Researcher: The target is a tetratricopeptide repeat protein from Nocardiopsaceae.

Target sequence: MTEQHSEDCEAPRIPRPAATPEALPKAVSRITPSRLKEFDRRLVEACTEALELQRLSPLHLFCFSWAHFIEIERHPATARRLAELENMVGTGHPDTRSAVQEISRILRETDAALGR

Starting minibinder: QEARIIHLIIFRLSPRDIDVIAAALQSAASDDDDDDDPDFPVFISELLSAFFAYLRRRRRRRRRR

Predicted complex (target, then binder):
Amino acid sequence: MTEQHSEDCEAPRIPRPAATPEALPKAVSRITPSRLKEFDRRLVEACTEALELQRLSPLHLFCFSWAHFIEIERHPATARRLAELENMVGTGHPDTRSAVQEISRILRETDAALGR
Amino acid sequence: QEARIIHLIIFRLSPRDIDVIAAALQSAASDDDDDDDPDFPVFISELLSAFFAYLRRRRRRRRRR
């Protein structure tokens, strides 16, 4: 019988969504609805850039960026820690260097979890 | 890859937060010694470069009549 580890085993708030313009806004609506306007703005920006460049890469980057955001936010412990670190940065806390390093670590770990 | 991580930082943080990071890290780096990550100054330089590129693109887009 496997013992449960409660320290960072909080269940994710939603399953991992497909990294598509159809699935991603549904996830944002569930987890952080206040970001939907930003989602729509960035979608328009990505489409505009794709047309200017005649390449799909801005759209791929858009989907990846939001999938990465959701991967963090759907895990409450990770989302809470990252919010603390972002607040330290935003207020100019003396430990900002350490905070940036930990932000970078979280971003790298999330990137690896997505198999990129 | 540092470029992807830098992009994700720019994606998550506001332009004001990036400015605060640049100012704070310039100040903190002046008092650090040899036990710091030696790649951190390169990382900061790349972050600032990407941030200024982002600001230039946003400013040109807004300025058109």

Modeller: Every structure and every effect on binding discussed here is predicted by computation, not measured.

Researcher: What happens on changing the binder's phenylalanine 40 to arginine, in helix 3?

Modeller: Predicted affinity is lower, so the starting design remains the incumbent, the best so far. Phe40 rests against the target's Arg97, Val100 and Gln101, whereas the mutant cannot be placed reliably. Arginine probably suffers from trading a hydrophobic ring for a positive charge near Arg97.

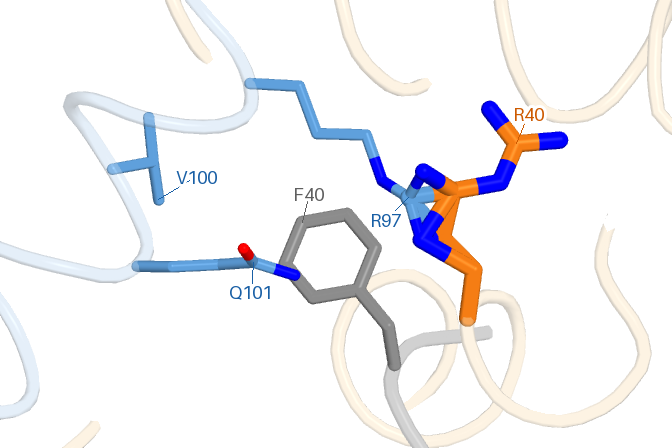
Phenylalanine 40 (gray) to arginine (orange), with target Arg97, Val100 and Gln101 in blue. Here and below, any dashes link polar atoms that lie close in one sampled model; the text follows the consensus of the predictions, so the two can differ.

Researcher: And arginine 12 to tryptophan, in the binder's helix 1?

Modeller: That is predicted to weaken binding greatly. Arg12 forms salt bridges with target Glu73 and Glu86 while lying against Phe69 and Leu82. The mutant's placement is uncertain, but a neutral ring cannot replace those charge pairs.

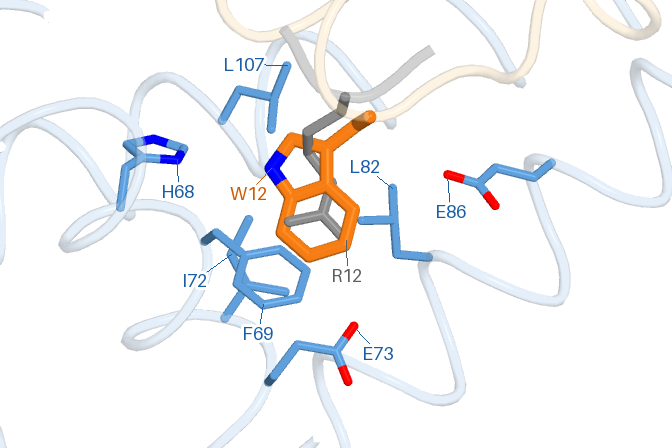
Arginine 12 to tryptophan, with target Phe69, Glu73, Leu82 and Glu86.

Researcher: What about its neighbour, phenylalanine 11 to valine?

Modeller: Predicted affinity is much lower. Phe11 nestles against target Arg42, Ser65 and Trp66, with a backbone hydrogen bond to Arg42. No dependable arrangement emerges for valine, which is probably too short to cover that surface.

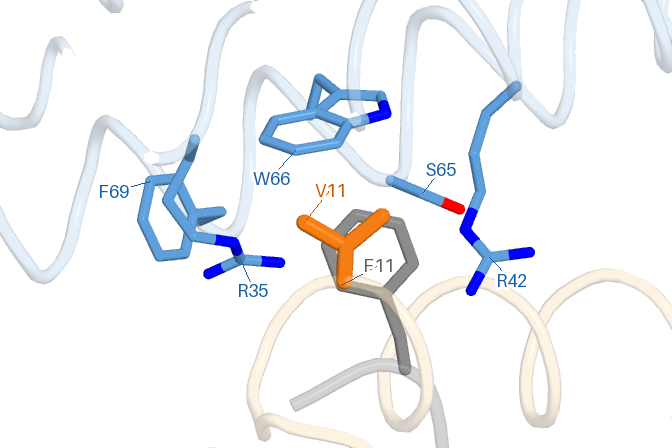
Phenylalanine 11 to valine, with target Arg42, Ser65 and Trp66.

Researcher: How does aspartate 36 to tyrosine fare, in a binder loop?

Modeller: It is predicted to diminish binding. Asp36 has no lasting contact with the target, and the mutant's position is unresolved, so contacts don't explain the loss.

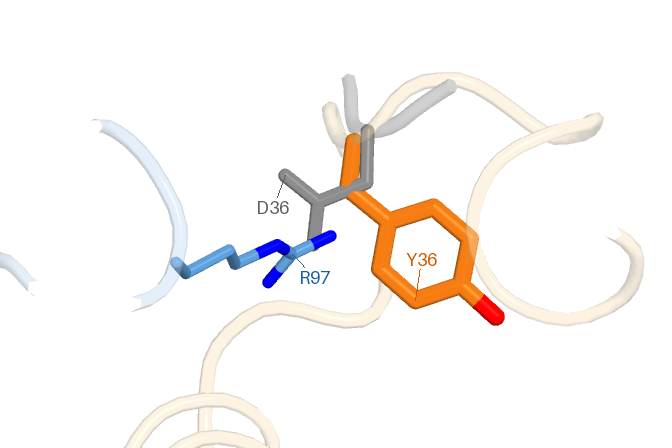
Aspartate 36 to tyrosine, with target Arg97.

Researcher: Back in helix 1, what does arginine 12 to tyrosine do?

Modeller: Predicted affinity is far below the incumbent's, and the complex is poorly defined. Tyrosine can donate a hydrogen bond but, like tryptophan, lacks the charge that pairs Arg12 with target Glu73 and Glu86. That may underlie both losses.

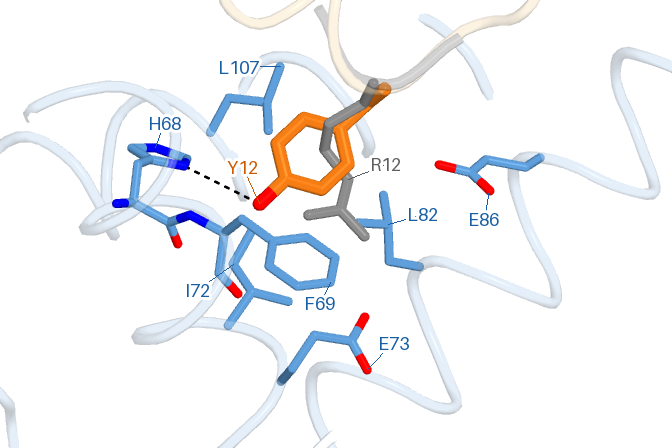
Arginine 12 to tyrosine, with target Phe69, Glu73, Leu82 and Glu86.

Researcher: And leucine 13 to tyrosine, in the loop after that helix?

Modeller: This substitution is predicted to weaken binding. Leu13 leans on target Glu86. A larger ring might crowd that glutamate, which binder Arg12 also uses, though the mutant's geometry is too uncertain to tell.

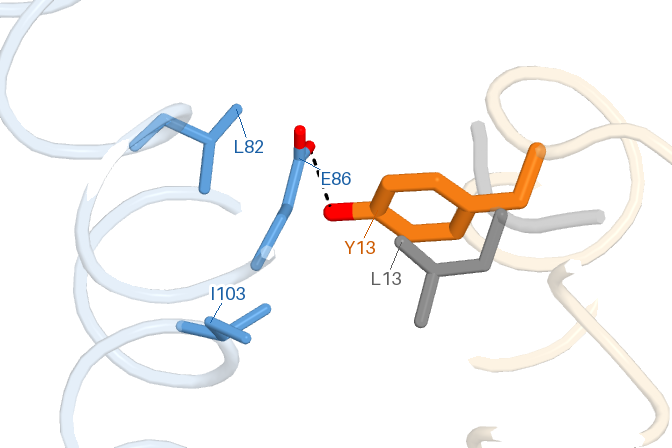
Leucine 13 to tyrosine, with target Leu82, Glu86 and Ile103.

Researcher: In the binder's helix 2, what comes of leucine 25 to isoleucine?

Modeller: Predicted affinity is lower. Leu25 lies against target Arg97, while the mutant has no trustworthy placement. Isoleucine branches closer to the backbone, which may suit this helical site less well.

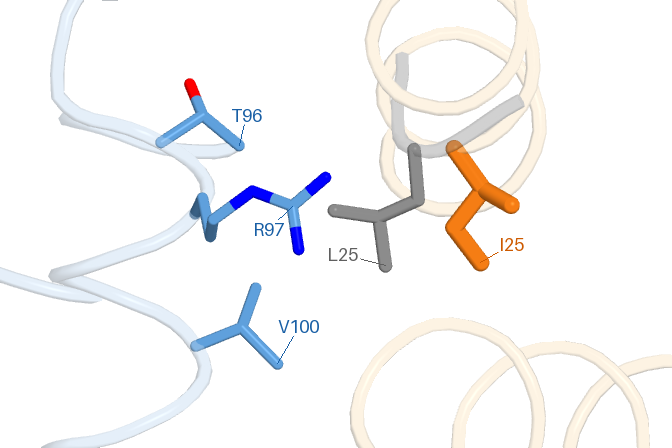
Leucine 25 to isoleucine, with target Thr96, Arg97 and Val100.

Researcher: What about alanine 24 to asparagine, in the same helix?

Modeller: It is predicted to strengthen binding, and this mutant becomes the incumbent. Ala24 touches target Thr96, whereas Asn24 meets Gly92 in a target loop. A longer, polar side chain plausibly suits the accessible backbone there.

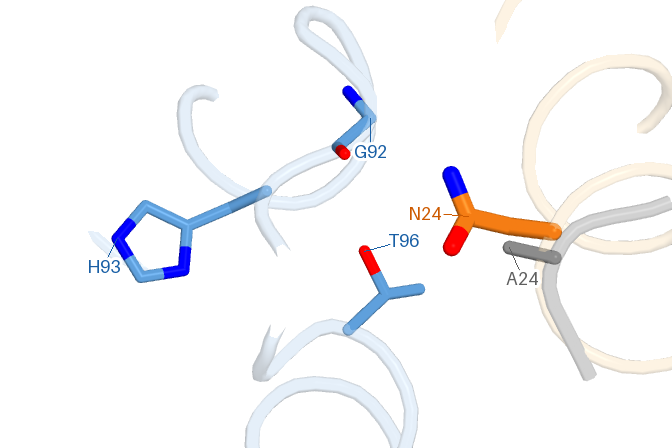
Alanine 24 to asparagine, with target Gly92, His93 and Thr96.

Researcher: With Asn24 carried forward, how does isoleucine 21 to methionine do, also in helix 2?

Modeller: Predicted affinity is higher, so Met21 joins the incumbent. Both side chains contact target Val89, so their partners alone don't explain the gain. Flexible methionine may fit that hydrophobic spot more closely.

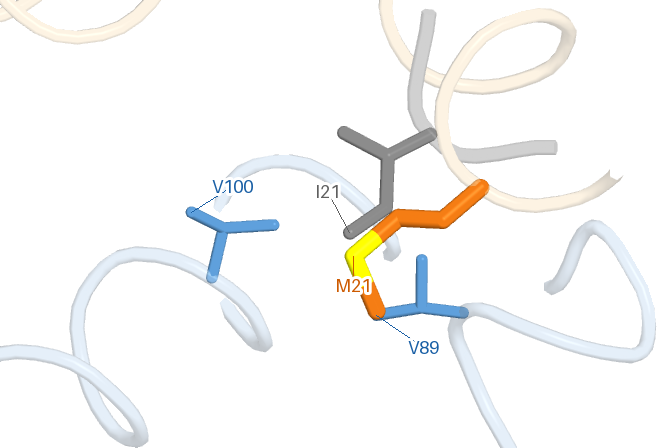
Isoleucine 21 to methionine, with target Val89 and Val100.

Researcher: And leucine 8 to histidine, in the binder's helix 1?

Modeller: That is predicted to diminish binding sharply. Leu8 sits against the rings of target Phe64 and His68. The mutant cannot be positioned with confidence, but a polar imidazole is probably a poor replacement for leucine's nonpolar surface.

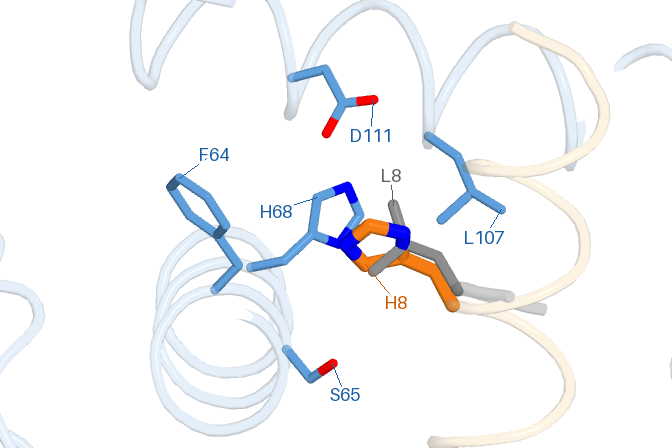
Leucine 8 to histidine, with target Phe64, His68 and Leu107.

Researcher: What does phenylalanine 40 to arginine do in the present incumbent?

Modeller: Here predicted affinity is much lower. Phe40 covers target Arg97, Val100 and Gln101, but Arg40 only grazes Gln101. Lost packing and repulsion from Arg97 are both plausible causes.

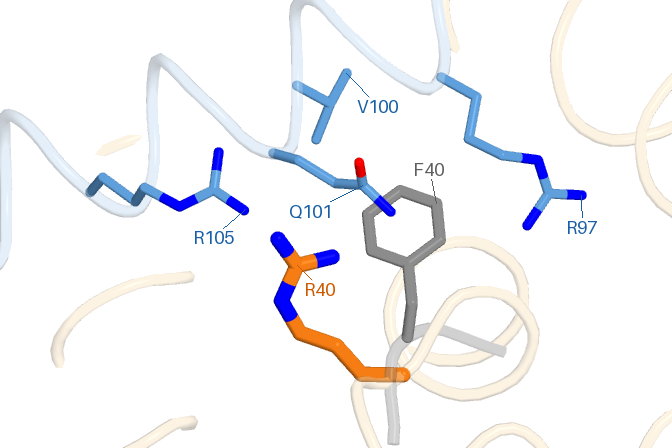
Phenylalanine 40 to arginine, with target Arg97, Val100, Gln101 and Arg105.

Researcher: How about the binder's arginine 12 to alanine?

Modeller: It is predicted to weaken binding severely. In this incumbent, Arg12 bridges to target Glu73 and Glu86, contacts Phe69, Ile72 and Leu82, and makes a backbone hydrogen bond to Arg35. The mutant's placement is unreliable. Since a small residue loses heavily just as the aromatics do, bulk alone seems an unlikely explanation, and the site appears to need a long, positive side chain.

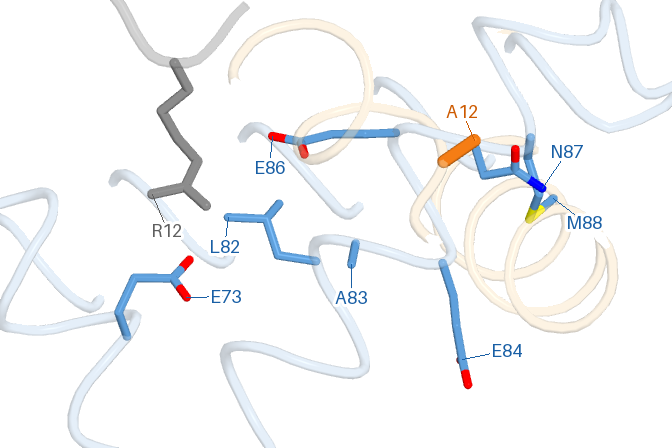
Arginine 12 to alanine, overlaid on the earlier design's pose, with target Glu73, Leu82 and Glu86.

Researcher: And phenylalanine 40 to glutamate, in the binder's helix 3?

Modeller: Predicted affinity is lower. Glu40 touches and hydrogen-bonds to target Gln101 but gives up Arg97 and Val100, while binder Asn24 gains a contact with target Thr96. The loss is smaller than with arginine in the same incumbent, perhaps because negative charge is better tolerated near Arg97, yet neither replaces the ring.

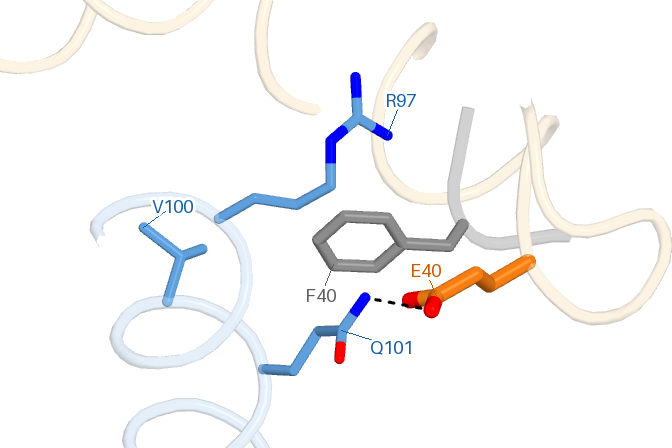
Phenylalanine 40 to glutamate, with target Arg97, Val100 and Gln101.

Researcher: In helix 2, what follows from asparagine 24 to histidine?

Modeller: Predicted affinity is essentially unchanged, so the incumbent keeps Asn24. Asparagine contacts target Gly92 and hydrogen-bonds to the backbone of Val89. Histidine bonds to the backbone of Gly92 instead, touching both that residue and Thr96. One backbone bond seems to stand in for the other.

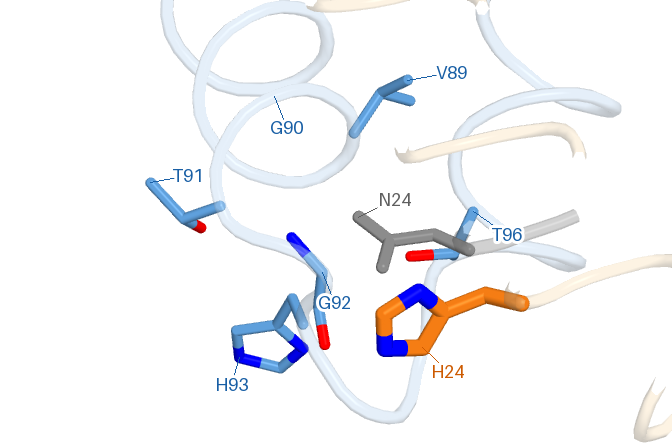
Asparagine 24 to histidine, with target Val89, Gly92 and Thr96.

Researcher: And alanine 28 to leucine, a turn further along that binder helix?

Modeller: This is predicted to boost binding, and Leu28 enters the incumbent. Ala28 scarcely reaches target Arg97, whereas leucine settles against it, probably using the hydrocarbon stretch of the arginine as a nonpolar surface.

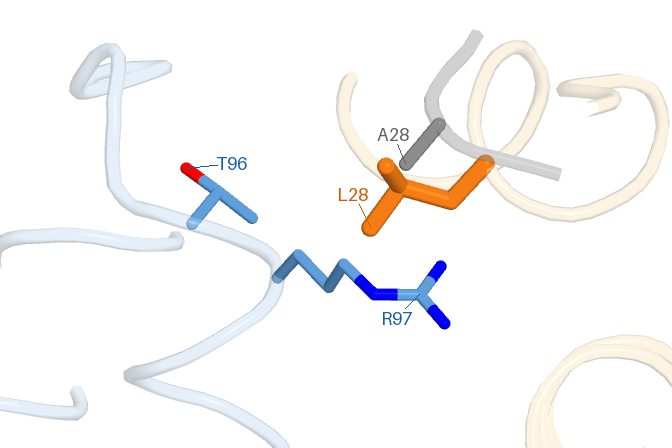
Alanine 28 to leucine, with target Thr96 and Arg97.

Researcher: What about aspartate 36 to glutamate, in the binder loop?

Modeller: Predicted binding stays about level, and the incumbent stands. Asp36 has no consistent partner, and Glu36 merely brushes target Arg97. Keeping the charge while adding a little reach apparently matters little.

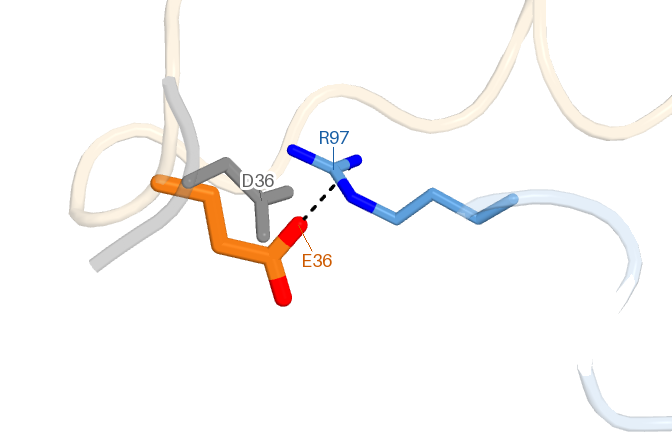
Aspartate 36 to glutamate, with target Arg97.

Researcher: Which design is best overall?

Modeller: The one combining alanine 24 to asparagine, isoleucine 21 to methionine and alanine 28 to leucine. Its predicted affinity is much higher than the starting design's, and its interface is modelled with confidence.

Final sequence: QEARIIHLIIFRLSPRDIDVMAANLQSLASDDDDDDDPDFPVFISELLSAFFAYLRRRRRRRRRR

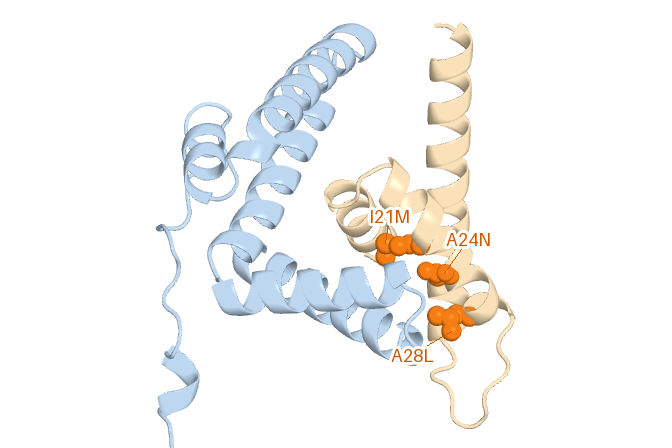
The whole final complex, with the target pale blue, the binder pale orange and the side chains that differ from the start as orange spheres.

Researcher: What does this target want from a binder?

Modeller: The predictions favor keeping three anchors in binder helix 1: nonpolar Leu8 against target Phe64 and His68, aromatic Phe11 against target Arg42, Ser65 and Trp66, and positive Arg12 paired with target Glu73 and Glu86. In helix 3, they favor the hydrophobic ring of Phe40 across target Arg97, Val100 and Gln101. Binder Arg4, Ile5, His7, Ile9 and Val20 also line the interface, but no substitution tests them.

The predicted gains lie in binder helix 2: methionine at 21 beside target Val89, a side chain at 24 that can hydrogen-bond to the target backbone around Val89 to Gly92, and leucine at 28 reaching target Arg97. The predictions argue against histidine at binder position 8, valine at 11, neutral residues at 12 and charged ones at 40, and more moderately against tyrosine at 13 or 36 and isoleucine at 25.